Designing a minibinder against a CheW-like domain

The target is a CheW-like domain-containing protein from Gammaproteobacteria, and the sequence used may be a single domain of it.

Target sequence: MNTQWVNFEIAGEDYCLTVDDIQEILNYETPTPVPGSSPEVTGILNVRGEVVTVLSGRRLLDLKEKEPETAWRIITMQSHGVYYGLIVDGVNEMIEINLDKLETAPSTGAVSTSELILGTYHHKDRLIIALDLSRYVEFA

The starting binder has 86 residues: MELERKLEEVLRKSSLVKEFEIKEREDGSLALLVKAPDGVSEEDLDELSDEIEEVVKDYDTKVRLFIVDSDNNILQVKRHEKRKRR

The predicted pose of the binder on its target:
């Protein structure tokens, strides 16, 4: 079964999210901090009157932090009536993924991160990590 | 469906649309997959997005617009829906 996904980059690694989960892609703007929020939460944004909880992709995946750059984007999603945003270093292409070729990632012992990873996919000469962030709402 | 037909008219008439596909999702929303000619500006794409918004604002159906170039690089992803009062 083939499905459409959006490929993006965080800290030099390729990731993807299904088109079905994505609402829009915004240019980066600094979210408003929320005291007491989880470490992965950078803050909130008001997008068309909706409150969007913005997550750092780098913090969520336990990767090295970096100062914002012009290429940074925020990918918005909706899960269980709540809007979330994911900060990524850049958005690349829309790709079609053959789900039969999606390889299940082995357990690494990183429980929270492993819950968000659906698997890996070889696209041309690149390894792409497929994510399902709807599970973030279930565990947050 | 009347919304889909109106969206097809906008997309067929636009010089900013080389190819397009409209997919209905299980939740009743629409995904518009648009391939743009090479060399279009961000301002041109914003104009197309505004035309789509003008049509969608009168319907309860949510619409997501994905615009790519000839190599499938993503140029724009926008959400369009009925305008909320604020």
């Amino acid at each position: 079964m083939n499905t459409q996904w959006v490929n993006f980059e965080i800290a030099g690694e390729d990731y993807c999210l299904t088109v079905d989960d994505i609402q829009e892609i915004l240019n980066y703007e600094t979210p408003t901090p929320v005291p007491g929020s989880s470490p992965e939460v950078t803050g909130i944004l008001n997008v068309r009157g909706e409150v969007v909880t913005v997550l750092s992709g780098r913090r969520l995946l336990d990767l090295k932090e970096k100062e914002p750059e012009t290429a940074w984007r925020i990918i918005t999603m909706q899960s269980h009536g709540v809007y979330y945003g994911l900060i990524v270093d850049g958005v690349n292409e829309m790709i079609e993924i053959n789900l039969d070729k999606l390889e299940t990632a082995p357990s690494t012992g990183a429980v929270s991160t492993s819950e968000l990873i659906l698997g890996t996919y070889h696209h041309k000469d690149r390894l792409i990590i497929a994510l399902d962030l709807s599970r973030y709402v279930e565990f947050a | 469906m009347e919304l889909e037909r109106k969206l097809e008219e906008v997309l067929r008439k636009s010089s900013l649309v080389k190819e397009f596909e409209i997919k209905e999702r299980e939740d009743g929303s629409l995904a518009l997959l648009v391939k743009a000619p090479d060399g279009v500006s961000e301002e041109d794409l914003d104009e197309l997005s505004d035309e789509i918004e003008e049509v969608v604002k009168d319907y309860d159906t949510k619409v997501r617009l994905f615009i790519v170039d000839s190599d499938n690089n993503i140029l724009q992803v926008k959400r369009h829906e009925k305008r909320k009062r604020r």

The site centers on target V19, D20 and D21 in a helix, I22 in a loop, and the strand segments Q23 to I25 and V91 to M94. Target Q4, V6, R48, E50, Q78 and Y83 complete it. All structures and binding effects described here are calculated, and none has been measured. Each step alters the working design, meaning the best one so far, and is compared with it.

Step 1. Two binder substitutions come together: E to I at position 42, in the second helix, and H to Y at position 80, in the fourth strand. E42 only grazes target N27, and H80 has no lasting contact with the target. Computed binding goes down sharply, and the starting sequence remains the working design. The variant cannot be placed reliably on the target, so its contacts are unknown. Neither original residue does much at the interface, which leaves the result unexplained.

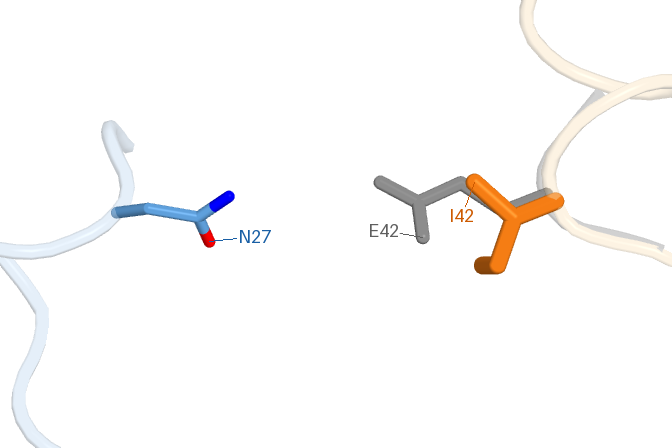
E to I at position 42 near target N27, with the variant laid onto the earlier pose, the old side chain in gray, the new one in orange and the target in blue. In every panel, a dashed line is a polar contact in that particular model; a bond that most other predictions lack is treated as absent in the text.

Step 2. The substitution is K to E at position 6, in the binder's first helix, where the lysine does not engage the target. Computed binding stays about level, and K6 is retained. The glutamate makes no contact either, so the charge reversal probably lies too far from the site to matter.

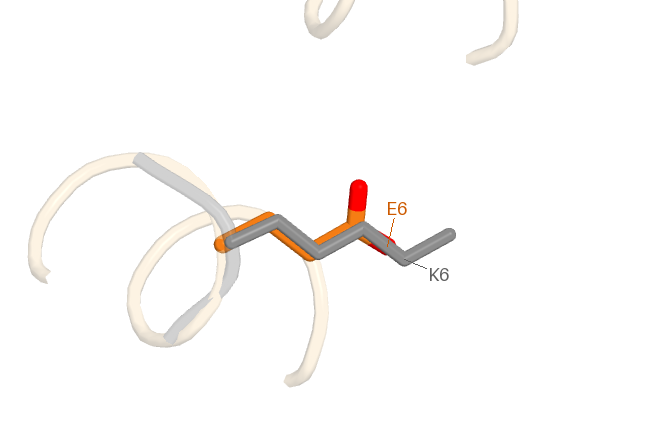
K to E at position 6, with no target residue near enough to draw.

Step 3. In the binder's terminal loop, K goes to P at position 84. The lysine forms a salt bridge with target E50. The modelled interface is essentially unchanged, and the working design stands. Proline gives up the bridge and adds nothing in its place. Ion pairs on flexible, water-exposed tails often contribute little, and this appears to be one of them.

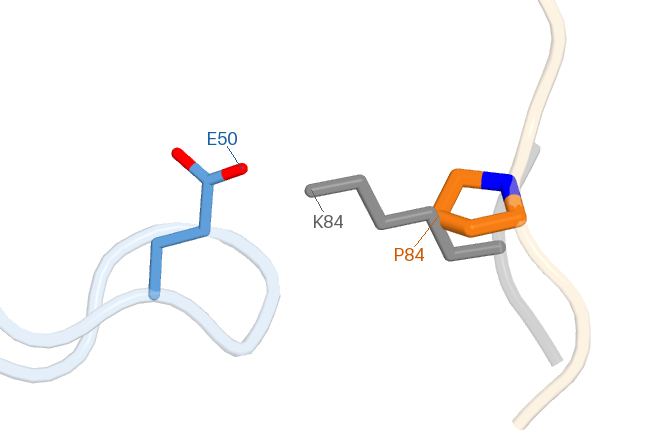
K to P at position 84, shown with target E50.

Step 4. N becomes R at position 73, in the loop between the binder's third and fourth strands. The asparagine brushes target N92 and E93. This substitution is favored by the calculation, and R73 enters the working design. The arginine touches the same residues just as lightly, while binder E81 now sits near the like-charged target E50. The contacts do not account for the gain. A positive charge near acidic E93 may help, although no salt bridge appears.

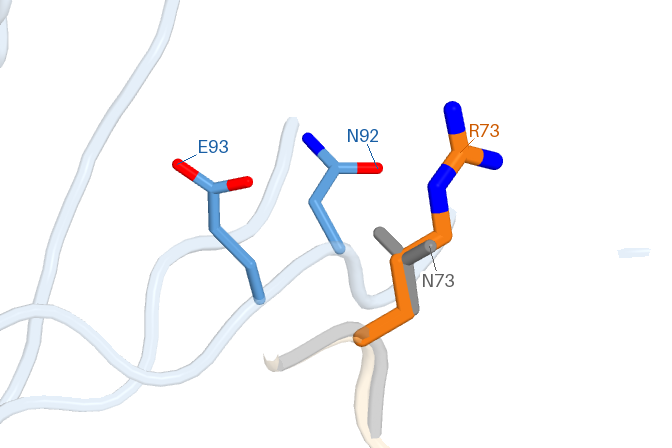
N to R at position 73, beside target N92 and E93.

Step 5. The binder's first strand takes I to V at position 22, a residue with no persistent target contact. The calculation shows no clear preference, so isoleucine stays. Valine also keeps clear of the target, and its similar branched shape probably serves the strand equally well.

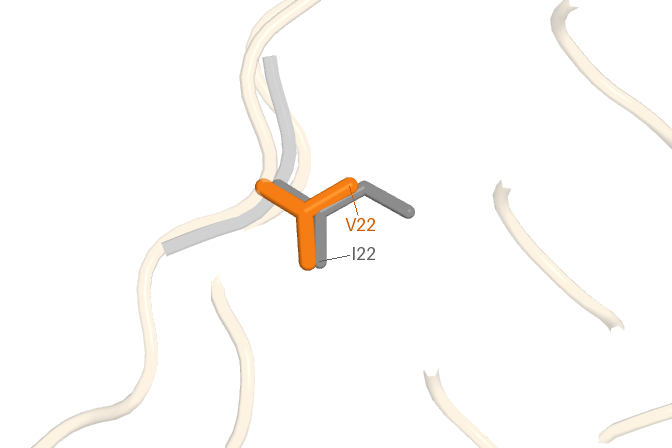
I to V at position 22, with no target residue within drawing range.

Step 6. K to R at position 13 is paired with I to V at position 74. Binder K13, in the first helix, is out of contact with the target. Binder I74, in the loop, rests against target V6, V91, E93 and M94 and forms a backbone-to-backbone hydrogen bond with N92. The modelled interface improves, and both substitutions are carried forward. R13 makes no contact, and V74 keeps everything except the reach to V6. Binder R25 trades its salt bridge with target D20 for hydrogen bonds to the backbone of V19 and I22. Binder R64 releases the backbone of V19 and D20 and bonds to Q23. The smaller valine may let the loop settle more comfortably, but the pair does not isolate its effect.

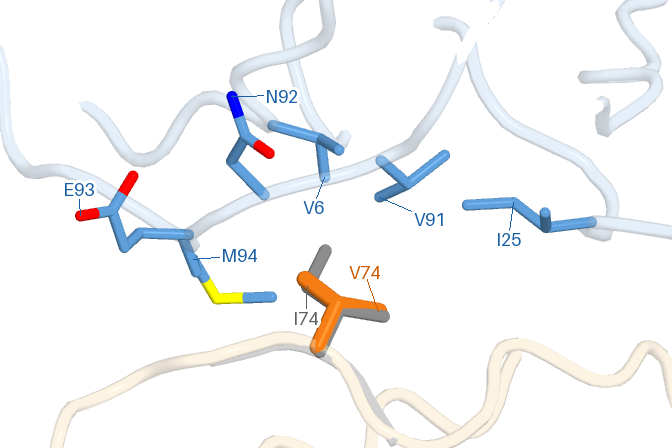
I to V at position 74, among target V6, I25 and V91 to M94.

Step 7. The substitutions are R to Q at position 64, in the binder's third strand, and V to I at position 77, in its fourth. R64 lies against target Q23 and hydrogen-bonds to it. V77 contacts target E24 and I25 and pairs with the I25 backbone. The combination is predicted to weaken binding and is dropped. Q64 bonds to the backbone of target I22 but loses Q23, while I77 keeps the valine's contacts and adds I22. Binder R79 gains a backbone bond with Q23, but binder R25 loses its hold on V19, D20 and I22. Removing a positive charge beside this acidic stretch is a plausible cause, though crowding by the isoleucine is also possible.

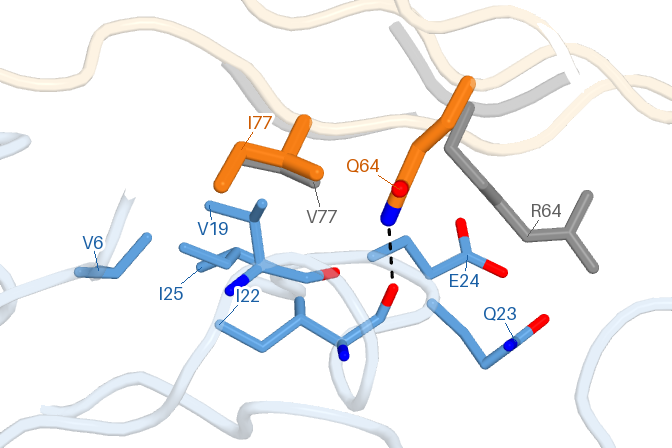
R to Q at position 64 and V to I at position 77, with target V6, V19 and I22 to I25.

Step 8. A is replaced by I at position 31, in the binder's second strand. The alanine only just reaches target V19. Computed binding goes up, and I31 joins the working design. Isoleucine sits firmly against V19, probably filling space that a methyl group leaves open, and its branched side chain suits a strand. The nearby arginines rearrange again. Binder R25 gives up its backbone bonds and its close packing with target D20 but recovers the salt bridge, and binder R64 regains the backbone of V19 and D20.

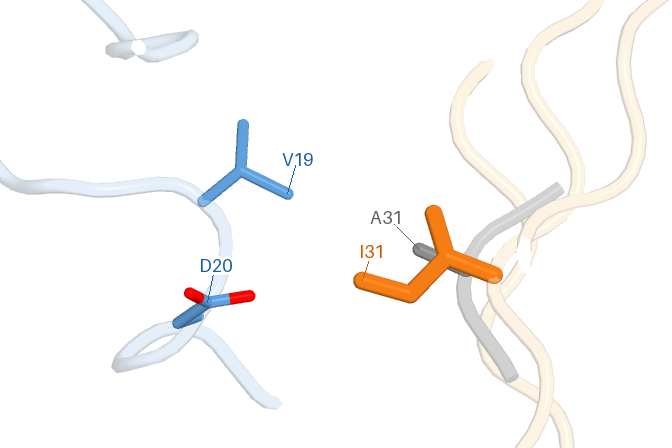
A to I at position 31, next to target V19 and D20.

Step 9. K to P at position 78 accompanies R to K at position 83. Binder K78, in the fourth strand, skims target Q23 and E24, while R83 in the terminal loop has no regular partner. The modelled interface deteriorates badly, and neither substitution is kept. Neither new residue holds a target contact. Binder L33 picks up target Q4, but binder R79 no longer lies against Q23 and Y83. Proline lacks a backbone NH and restricts the chain's geometry, so it may distort the strand between V77 and R79. That makes it the likelier cause, though it is not tested alone.

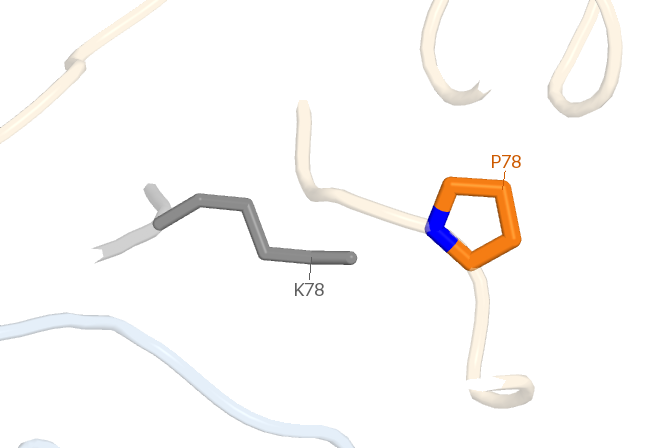
K to P at position 78, with the old binder laid onto the new pose and no target residue close enough to draw.

Step 10. V changes to E at position 74, where the binder's valine nestles against target V91, E93 and M94 and bonds to the N92 backbone. The calculation strongly disfavors this substitution, and V74 stays. Glutamate loses both the packing and the backbone bond, keeping only a faint touch on N92. Binder L75 moves against target V6 and V91, evidently without making up the loss. A carboxylate is costly to bury on a largely nonpolar patch, and target E93 may repel it as well.

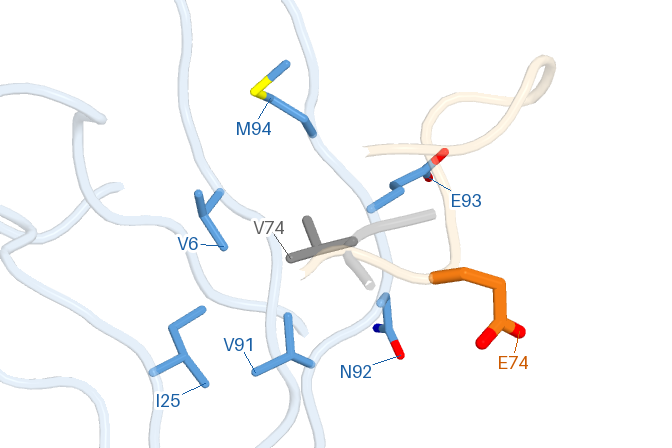
V to E at position 74, with target V6, I25 and V91 to M94.

Step 11. This step combines F to Y at position 66 with V to L at position 74. Binder F66, in the third strand, covers target V19, I22 and M94, and V74 sits on V91, E93 and M94 with its backbone bond to N92. Computed binding falls steeply, so the working design is unchanged. Y66 gains a hydrogen bond to the V19 backbone but loses I22. L74 keeps the valine's contacts and adds V6. The tyrosine hydroxyl may push the ring off its nonpolar seat, or leucine may fit less well than valine and isoleucine, which branch closer to the backbone. The two effects cannot be separated.

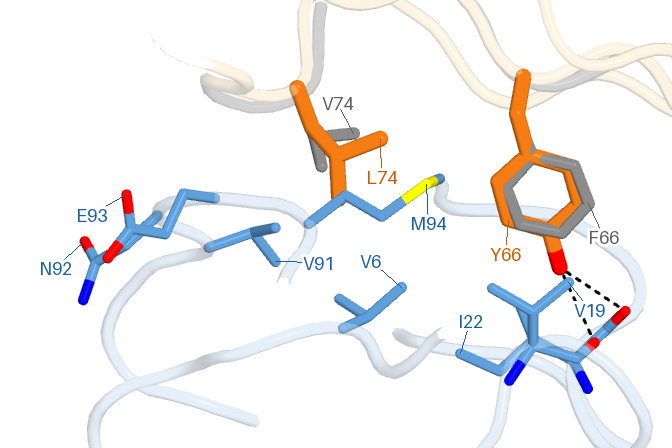
F to Y at position 66 and V to L at position 74, with target V6, V19, I22 and V91 to M94.

Step 12. R goes to E at position 83, a terminal-loop residue of the binder that does not hold on to the target. Predicted binding hardly moves, and R83 remains. Glutamate finds no partner either. Tolerance of a full charge reversal here adds to the suspicion that proline caused the drop in step 9.

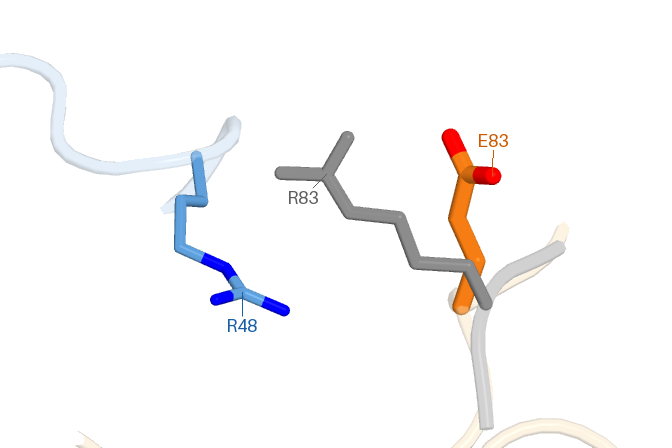
R to E at position 83, shown with target R48.

Step 13. The binder receives K to L at position 23, in the first strand, and N to Q at position 72, in the loop. K23 is in marginal contact with target Q4, and N72 pairs its backbone with that of target M94. The pair is about neutral in the calculation and is not adopted. L23 leaves the target, while Q72 preserves the pairing and adds a hydrogen bond to the M94 backbone. Binder I31 loses its contact with target V19. Gains and losses may cancel, or each may be small.

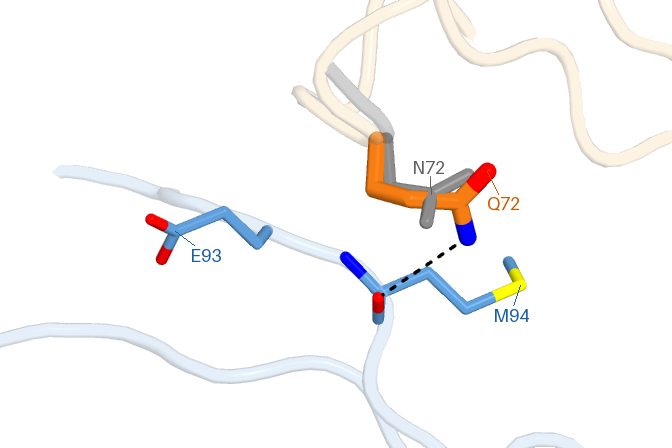
N to Q at position 72, beside target E93 and M94.

Step 14. The substitution is K to R at position 78, where the binder's lysine lightly touches target Q23 and E24. The modelled interface is much the same, and K78 is kept. Arginine makes the same glancing contacts. Unlike proline, it preserves both the charge and an ordinary backbone, which probably explains the tolerance.

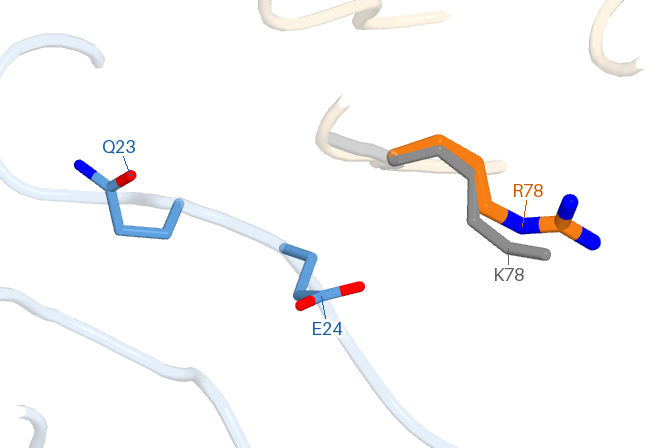
K to R at position 78, near target Q23 and E24.

Step 15. I to R at position 31 comes with R to Q at position 79. Binder I31 rests on target V19. Binder R79, in the fourth strand, lies along target Q23, E24 and Y83, with a salt bridge to E24 and a hydrogen bond to Y83, despite the nearby positive R48. Together the substitutions are predicted to weaken binding greatly, and both are discarded. R31 still contacts V19 and adds a salt bridge to D20. Q79 keeps Q23 and makes backbone hydrogen bonds with Q23 and E24, but loses the salt bridge and Y83. Binder R64 also loses its packing against Q23, and F66 against I22. Losing the R79 network may be the main cost, though R31 could also crowd the neighboring arginines.

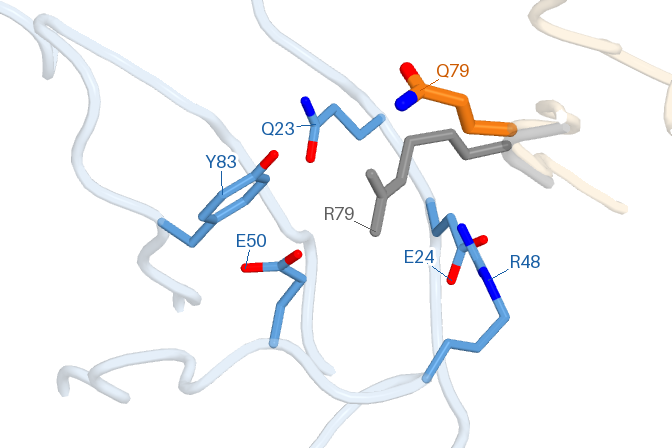
R to Q at position 79, with target Q23, E24, R48, E50 and Y83.

Step 16. The substitutions are F to I at position 66 and N to I at position 72. Binder F66 spans target V19, I22 and M94, and N72 bonds backbone to backbone with M94. The variant is heavily disfavored by the calculation and is set aside. No dependable binding geometry emerges, so there are no new contacts to examine. Isoleucine may be too short to replace the ring, and it adopts some turn conformations less readily than asparagine. Either could be responsible.

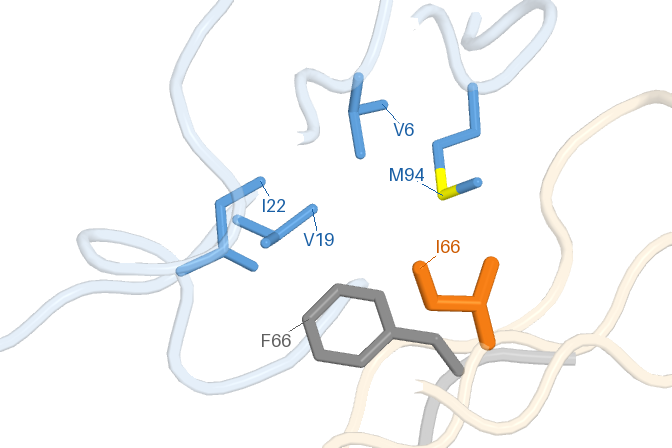
F to I at position 66, with target V6, V19, I22 and M94.

Step 17. H becomes F at position 80, in the binder's fourth strand, where histidine has no stable target contact. Computed binding is little changed, and H80 stays. Phenylalanine does not engage the target either. Since an aromatic ring is tolerated here, suspicion for step 1 leans toward position 42, although tyrosine's hydroxyl is never tested separately.

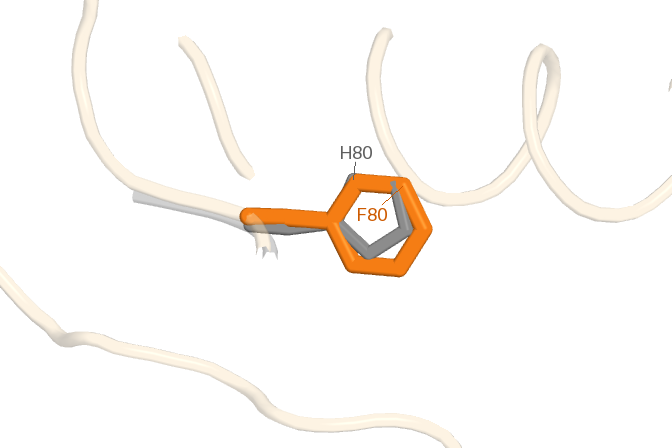
H to F at position 80, with no target residue close enough to appear.

The best design overall is the working design from step 8. It carries K to R at position 13, A to I at position 31, N to R at position 73 and I to V at position 74. Its predicted binding is far stronger than that of the start, and its interface is modelled with confidence.

Final sequence: MELERKLEEVLRRSSLVKEFEIKEREDGSLILLVKAPDGVSEEDLDELSDEIEEVVKDYDTKVRLFIVDSDNRVLQVKRHEKRKRR

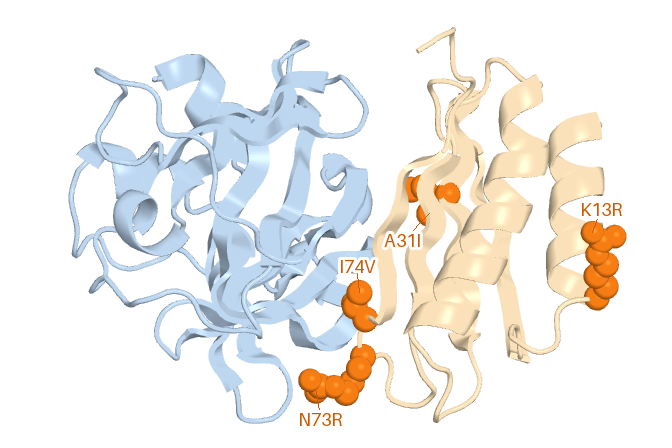
The whole final complex, with the target in pale blue, the binder in pale orange and the side chains that differ from the start as orange spheres.

The predictions favor a binder that covers the target's nonpolar patch with closely fitting side chains. Binder I31 meets target V19, F66 spans V19, I22 and M94, L33 and V68 add to the cover on M94, and V74 sits against V91, E93 and M94. Single substitutions support isoleucine over alanine at position 31 and a nonpolar residue over glutamate at 74. The case for phenylalanine at 66 rests on paired substitutions. Backbone hydrogen bonds from binder positions 72, 74 and 77 to target M94, N92 and I25 appear to hold the chains in register.

Around that patch, the calculations favor arginines: binder R25 at target D20, R64 at Q23 and the backbone of V19, D20 and I22, and R79 at E24 and Y83. The evidence for R64 and R79 also comes from pairs. Arginine at 73 improves predicted binding without a clear contact to explain it. Binder positions 6, 22, 80, 83 and 84 each accept a substitution with little computed effect. The predictions argue against an acidic residue at 74 and, less directly, against proline in the fourth strand, replacing F66, or trading R64 or R79 for glutamine. An extra hydrogen bond or salt bridge does not by itself signal better predicted binding, since several disfavored variants gain one.